A minibinder against a virion structural protein

The target is a virion structural protein, or possibly one domain of it, and the binder is an 88-residue minibinder.

Target sequence: MWPFKKKKPVNPLYPNPQPCNFRLVSYRWKCKDGSNGYGHIYMQSNPGVDGDQLTKRDIDAIIGIIKRGIVSEYNSLGPDVTILSITYLSYMTESEFYA

Starting binder: QEQLAPGVTLEGARRSDRGRIELSVRADGVSAELIRLARNSAIRYAARQAEGSVPVRIDLVGPNPESGRRFHHIRELTVDPRDAARLQ

Predicted starting complex, target first:
Amino acid sequence: MWPFKKKKPVNPLYPNPQPCNFRLVSYRWKCKDGSNGYGHIYMQSNPGVDGDQLTKRDIDAIIGIIKRGIVSEYNSLGPDVTILSITYLSYMTESEFYA
Amino acid sequence: QEQLAPGVTLEGARRSDRGRIELSVRADGVSAELIRLARNSAIRYAARQAEGSVPVRIDLVGPNPESGRRFHHIRELTVDPRDAARLQ
């Protein structure tokens, strides 16, 4: 532990010291009413997992979460979501990544 | 930890050095209705912590128990307590 850093999380958001794999998921969406847009979300592995691999199940889950976020935010009908990219970013702690 | 609504847990809350309210909120499911409830509950919670309009960062964390991965929806907004009182 480094005595000159904030070693104890007083920030309850990100207490786990183990690193995760972080990815940026970029997407576009289109709804039946003609509304459309672009967005991104972050995806992360469980802490402490090195060499993390994505499966089709993971990709399906990401699409589902994106669709539900769009319905929630725009109160729109059944969005059609296209993943544009999934880009590996880093292997670091949540506290470091979301600082 | 505090339950804000059925299926919505406040896992953490803090004020940043510049006064932004930062929240970590977990929804126990991935339906659009539950995500909306989680977002609105977080906004109402933040509004109760401030005397006036305040910058807020909400980390909405939705679990995927089958894969174990966490998905983070980061929302940054200004919360006005008067507007927040009208949320469903």
């Amino acid at each position: 532990m480094w005595p000159f850093k904030k070693k104890k999380p007083v920030n309850p958001l990100y207490p786990n010291p183990q690193p995760c794999n972080f990815r940026l998921v970029s997407y576009r969406w289109k709804c039946k009413d003609g509304s459309n847009g672009y967005g991104h979300i972050y995806m992360q592995s469980n802490p402490g997992v090195d060499g993390d691999q994505l499966t089709k199940r993971d990709i399906d889950a990401i699409i589902g979460i994106i669709k539900r976020g769009i319905v929630s935010e725009y109160n729109s009908l059944g969005p059609d979501v296209t993943i544009l990219s999934i880009t590996y970013l880093s292997y670091m702690t949540e506290s470091e990544f979301y600082a | 930890q505090e339950q804000l609504a059925p299926g919505v847990t406040l896992e953490g809350a803090r004020r940043s050095d510049r006064g932004r309210i930062e929240l970590s909120v977990r929804a126990d499911g991935v339906s659009a209705e539950l995500i909306r409830l989680a977002r609105n509950s977080a906004i109402r919670y933040a509004a109760r912590q401030a005397e006036g309009s305040v910058p807020v960062r909400i980390d909405l964390v939705g679990p995927n128990p089958e894969s174990g991965r966490r998905f983070h929806h980061i929302r940054e907004l200004t919360v006005d307590p008067r507007d927040a009182a009208r949320l469903q």

The site on the target includes a strand from I41 to S45 and a helical face running from R57 to E73. Around them lie the target's loop residues N11 to Y14 and D50 to L54, and its helical residues E94 and Y98.

Every structure and every change in binding here is computed, not measured. Each step mutates the working design, meaning the best variant so far, and is compared with it. From here on, target residues are marked as such, and all others belong to the binder.

Step 1. With V30T+G68N, the predicted affinity for the target rises. The starting binder has no reliable placement, so there are no earlier contacts to compare. Both positions lie in loops: T30 rests against target R68 and hydrogen-bonds to it through the backbone, while the backbone of N68 bonds to target N46. Neither mutation can be credited alone, and both enter the working design.

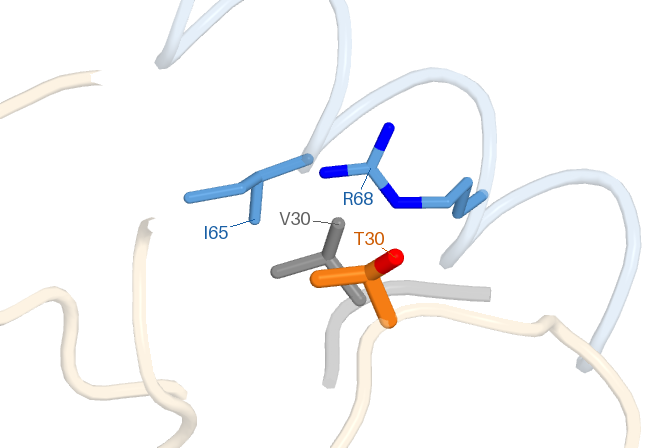
V30T beside target I65 and R68, with the old side chain gray, the new one orange and target residues blue. Throughout, dashed lines are the polar contacts of just the one model drawn; the text goes by what most predictions agree on, which may be fewer bonds.

Step 2. For the binder carrying G62L, the modelled association is strongly favored over the working design. Glycine, on strand 4, has no lasting contact, and leucine only grazes target I65, too little to explain the gain. Elsewhere, T30 now meets target I65 and adds a hydrogen bond to target R68, and R39 bonds to target S72. Leucine may act indirectly, steadying a strand that glycine leaves flexible. G62L is kept.

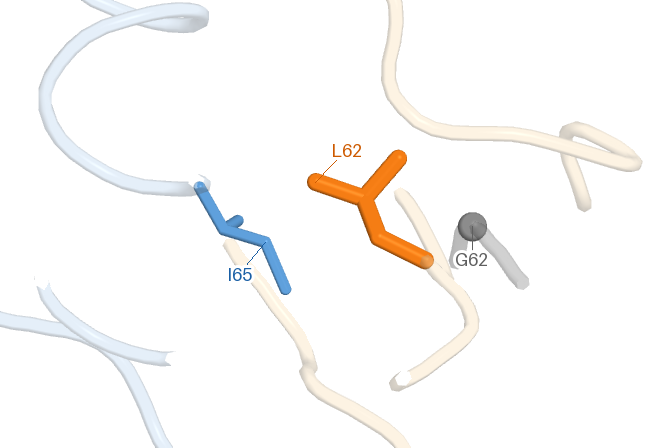
G62L beside target I65.

Step 3. Given D59V, the binder is predicted to bind less readily. This strand 4 position trades a hydrogen bond to target Y14 for nonpolar contact with target Y98. E22 and S24 gain contacts with target N11 and Y14, while R69 leaves target Q44. The exchange apparently does not pay in this background, and D59 stays.

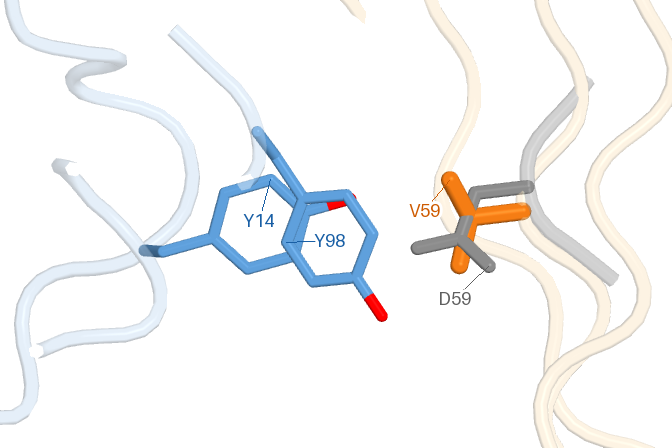
D59V with target Y14 and Y98.

Step 4. S31D+I35H+N68Y, placed in the working design, shifts computed binding sharply for the worse. I35, on helix 1, lies against target R68, G69 and S72, a surface that histidine merely brushes. Loop position 31 stays marginal, Y68 reaches target V49, and T30 loses a hydrogen bond to target R68. A looser fit along the target helix is a plausible cause, and the set is dropped.

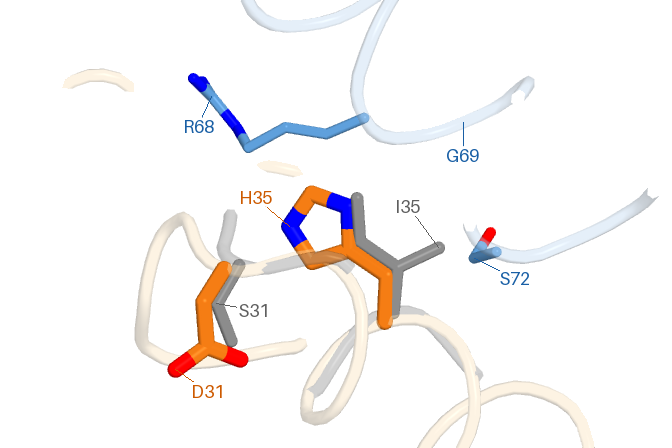
I35H and S31D with target R68, G69 and S72.

Step 5. For T30E+F71I, the predicted verdict is strongly unfavorable. E30 gains a salt bridge to target R68. On strand 5, F71 spans target I41, M43, I62 and I65, but the smaller isoleucine misses target I62. Underfilling this hydrophobic patch may outweigh the new charge pair, though glutamate could carry its own cost. Neither is kept.

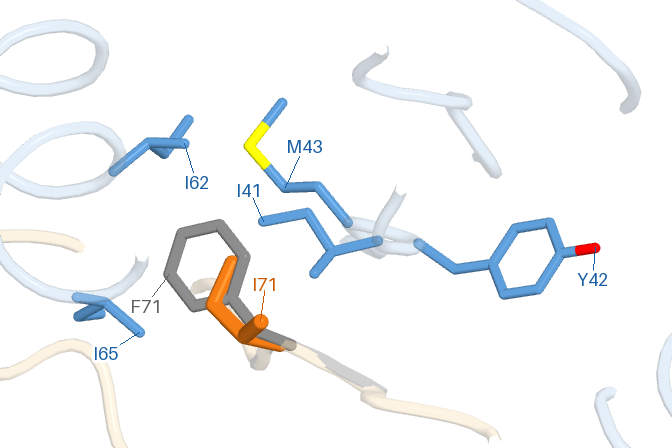
F71I among target I41, Y42, M43, I62 and I65.

Step 6. Swapped into the working design, L62N impairs predicted binding. Asparagine actually touches target I65 more than leucine does, but E66 loses its salt bridge to target R57. Leucine suits strands better than either asparagine or glycine, which fits a structural role at this position. L62 stays.

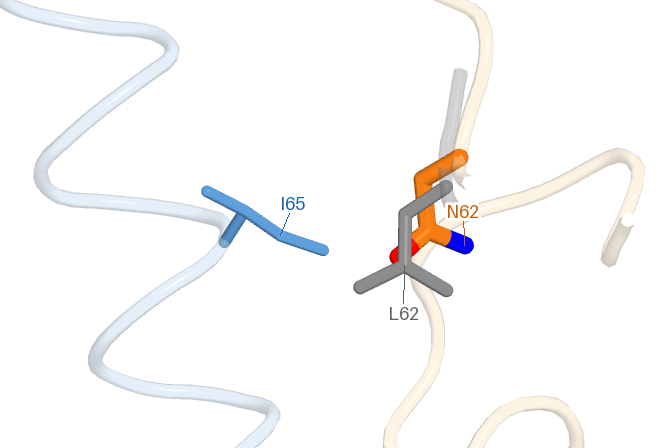
L62N beside target I65.

Step 7. With D59V+N68G+H73R, the computed affinity rises. On strand 5, H73 contacts only target I41; the longer arginine keeps that contact, bonds to the backbone of target G69 and forms a salt bridge with target E73. The restored G68 makes a backbone hydrogen bond to target D50, and V59 again exchanges target Y14 for Y98. Since D59V alone was unfavorable, its partners probably supply the gain or alter its effect. All three are carried forward.

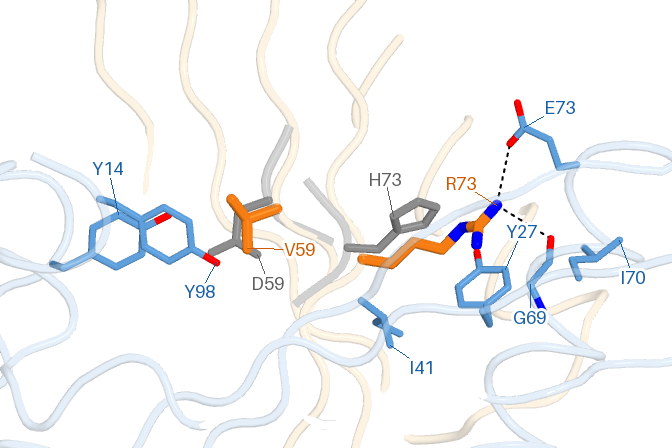
H73R and D59V with target Y14, I41, G69, E73 and Y98.

Step 8. For the binder carrying R69F+R70G, the modelled association is heavily disfavored. Loop residue R69 pairs with target D58 and bonds to the backbone of target D50 and Q53; phenylalanine offers only packing. On strand 5, G70 retains backbone pairing with target Q44 but loses arginine's additional bond to it and the salt bridge to target E94. This acidic region seems to favor positive side chains, and both arginines stay.

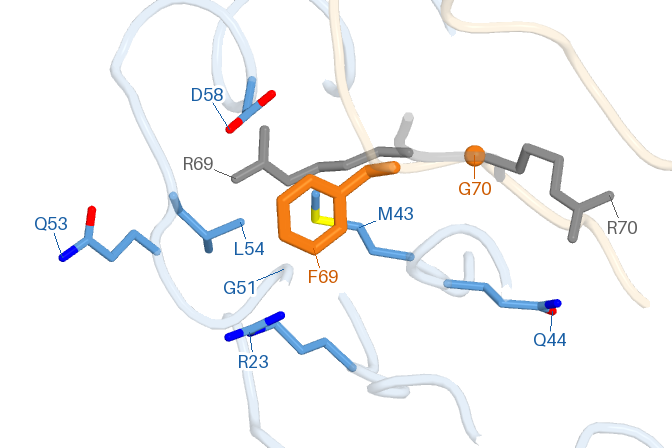
R69F+R70G with target M43, Q44, Q53, L54 and D58.

Step 9. Given P63L+R73L, the binder is expected to bind about as before. Position 63, on strand 4, gives up only a faint touch on target I65. L73 keeps target I41 but loses target G69 and E73, so arginine's polar contacts look dispensable, unless P63L or the small shifts elsewhere compensate. The working design is unchanged.

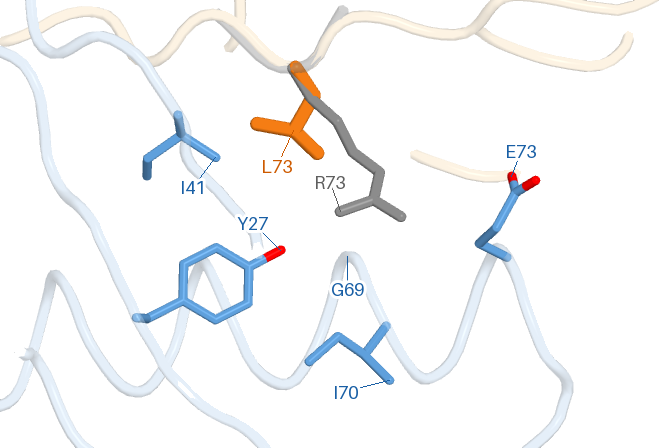
R73L with target Y27, I41, G69, I70 and E73.

Step 10. T30Q+V59E, placed in the working design, makes predicted binding much weaker. Q30 reproduces threonine's contacts, and E59 leaves target Y98 to bond with target Y14. These direct contacts explain little, although E22, S24 and R69 each lose an interaction. Both mutations are discarded.

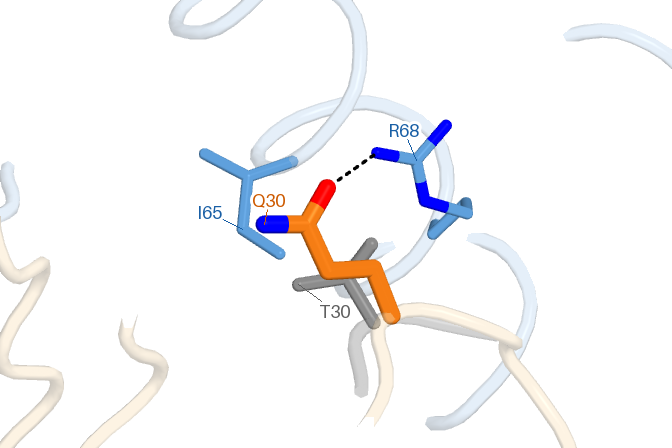
T30Q beside target I65 and R68.

Step 11. For E22W+I35H+H72I, the computed verdict is unfavorable. W22, on strand 3, replaces a hydrogen bond to target N11 with packing, and H35 again sits loosely. I72, on strand 5, preserves backbone pairing with target Y42 but cannot make histidine's hydrogen bonds to target Q44 and Y98. Any of these losses could matter, and the set is dropped.

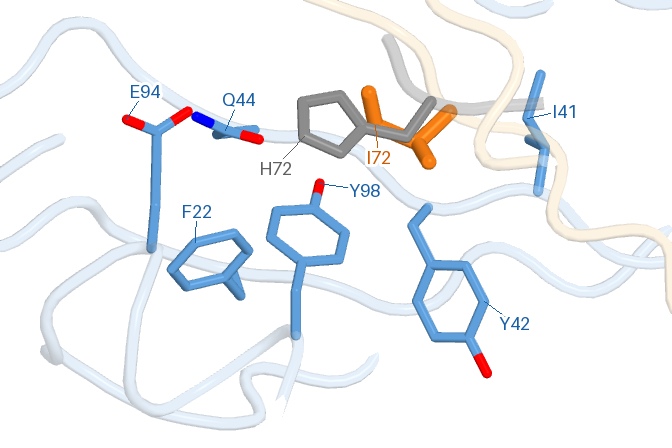
H72I with target Y42, Q44, E94 and Y98.

Step 12. Swapped in alone, R70G severely impairs modelled binding. The bonds to target Q44, this time including the backbone pairing, vanish along with the salt bridge to target E94; glycine just skims target N46. Neighboring R69 loses contacts too, suggesting that R70 holds this segment in place. This mutation could by itself account for step 8, and R70 stays.

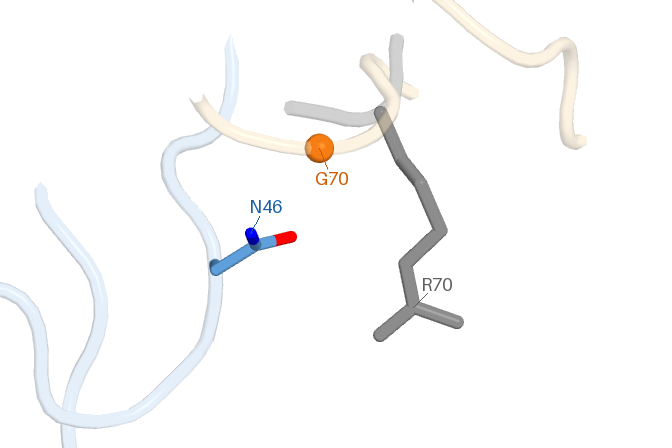
R70G near target N46, with the old binder laid onto the new pose.

Step 13. With R39W+E66Q, the predicted affinity falls. On helix 1, R39 bonds to the backbone of target S72, whereas tryptophan finds no stable partner. Neutral Q66 cannot keep the loop's salt bridge to target R57. Either polar loss may contribute, and neither mutation is kept.

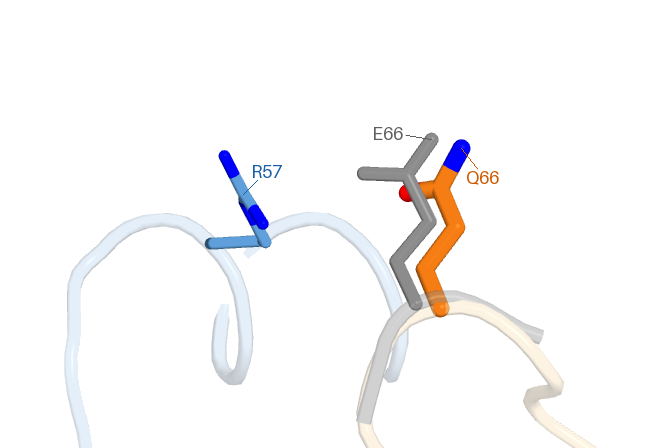
E66Q beside target R57.

Step 14. For the binder carrying S67Y+R69H, the computed association is strongly disfavored. Loop residue S67 hardly reaches the target, while tyrosine engages target R57 and D58. H69, however, retains only target M43 from arginine's network. Shorter and mostly uncharged, it probably gives up more than tyrosine adds. The pair is dropped.

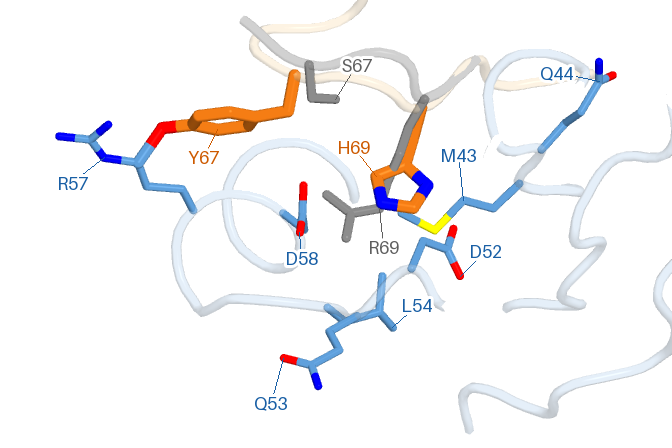
S67Y+R69H with target M43, Q53, R57 and D58.

Step 15. Given R14V+R39H+H72Q, the binder is predicted to bind far less readily. V14, on strand 2, keeps target L13 but loses target P12, and H39 loses the bond to target S72. Q72 preserves histidine's contacts, so suspicion leans toward the arginine replacements, though R73 also slips from target G69. None is kept.

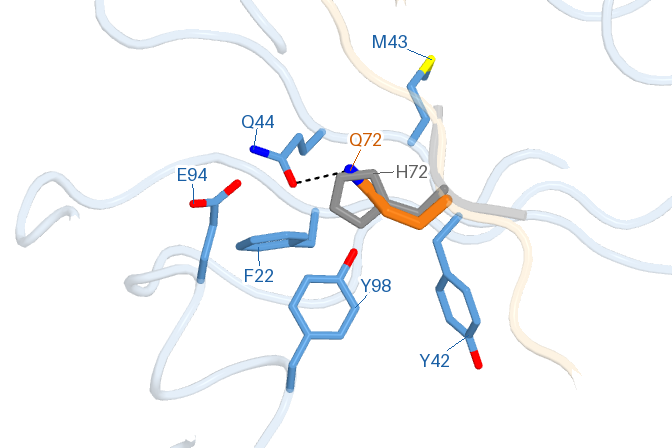
H72Q with target Y42, Q44, E94 and Y98.

Step 16. I35W+R36L+R70N, placed in the working design, greatly weakens modelled binding. W35 still lies along the target helix, but its neighbor L36 loses arginine's bonds to the backbone of target V71 and S72. N70 forfeits the bonds to target Q44 and E94, echoing step 12, which may be reason enough. The set is discarded.

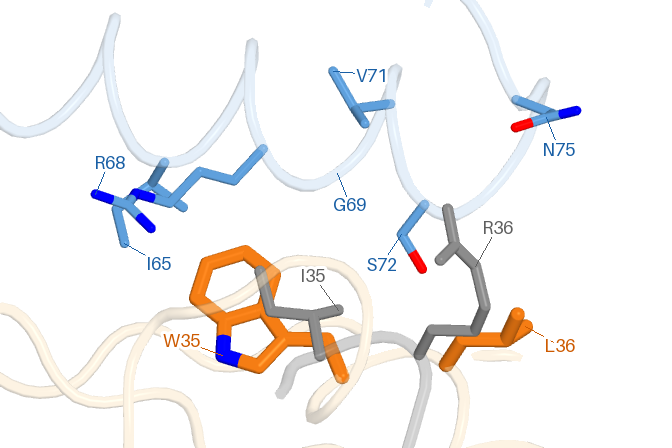
I35W and R36L with target I65, R68, G69, V71 and S72.

Step 17. For A32P+R69F+H72K, the predicted verdict is unfavorable. P32, on helix 1, adds contact with target R68, and K72 trades a hydrogen bond to target Y98 for a salt bridge to target E94. F69 again replaces polar bonds with packing. The drop is milder than in step 8, perhaps because R70 remains, but the working design stands.

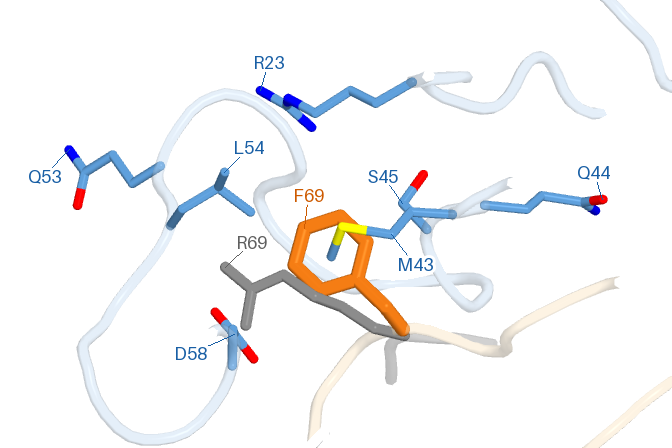
R69F with target M43, Q44, S45, L54 and D58.

Step 18. Swapped into the working design, A13L+R70K badly impairs computed binding. Position 13, on strand 2, only grazes target L13 either way. Lysine keeps the backbone pairing and salt bridge but loses the additional hydrogen bond to target Q44, and R69 leaves target D50. Charge alone may not replace arginine, though A13L could share the blame. Neither is kept.

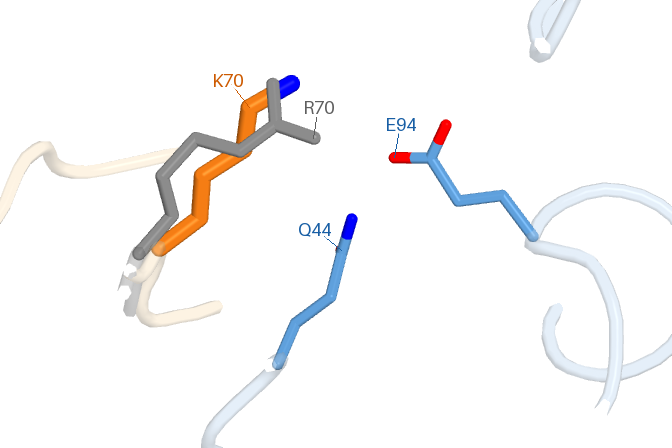
R70K with target Q44 and E94.

Step 19. With A13S+G68Q, the predicted affinity falls steeply. S13 remains peripheral. Q68 loses glycine's backbone bond to target D50, and R69 detaches from target S45 and D50. Glycine may allow a loop shape that positions R69, although asparagine was tolerated in step 1 and no variant isolates this position. The pair is dropped.

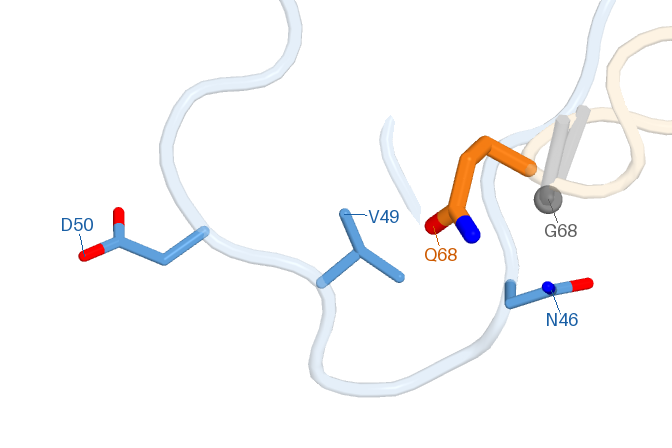
G68Q with target N46, V49 and D50.

The best design in the series is that of step 7, which differs from the start by V30T+D59V+G62L+H73R. It is predicted to bind far better than the start, with a confidently modelled interface.

Final binder: QEQLAPGVTLEGARRSDRGRIELSVRADGTSAELIRLARNSAIRYAARQAEGSVPVRIVLVLPNPESGRRFHRIRELTVDPRDAARLQ

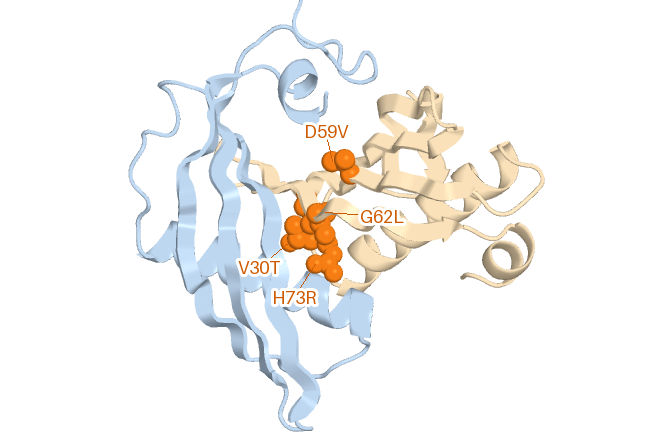
The final complex, with the target pale blue, the binder pale orange and side chains that differ from the start as orange spheres.

The predictions favor a binder whose strand 5 pairs with target Y42 and Q44 and carries arginine at 70, the clearest requirement at the interface. Evidence from combined mutations also points to arginine at 69 for target D50 and D58, a large aromatic at 71 for the hydrophobic patch, a hydrogen-bonding side chain at 72 and glycine at 68. Position 73 appears to accept either arginine or leucine.

Along the target helix, they favor threonine at 30, isoleucine at 35, arginines at 36 and 39 that reach the target backbone, and an acid at 66, again judging from combined mutations. Leucine at 62 is favored in its own right despite little contact, whereas valine at 59 has no demonstrated benefit alone. The changes to avoid are glycine at 62 or 70, longer polar side chains at 30, histidine at 35, and trading the polar bonds of R69 for nonpolar bulk.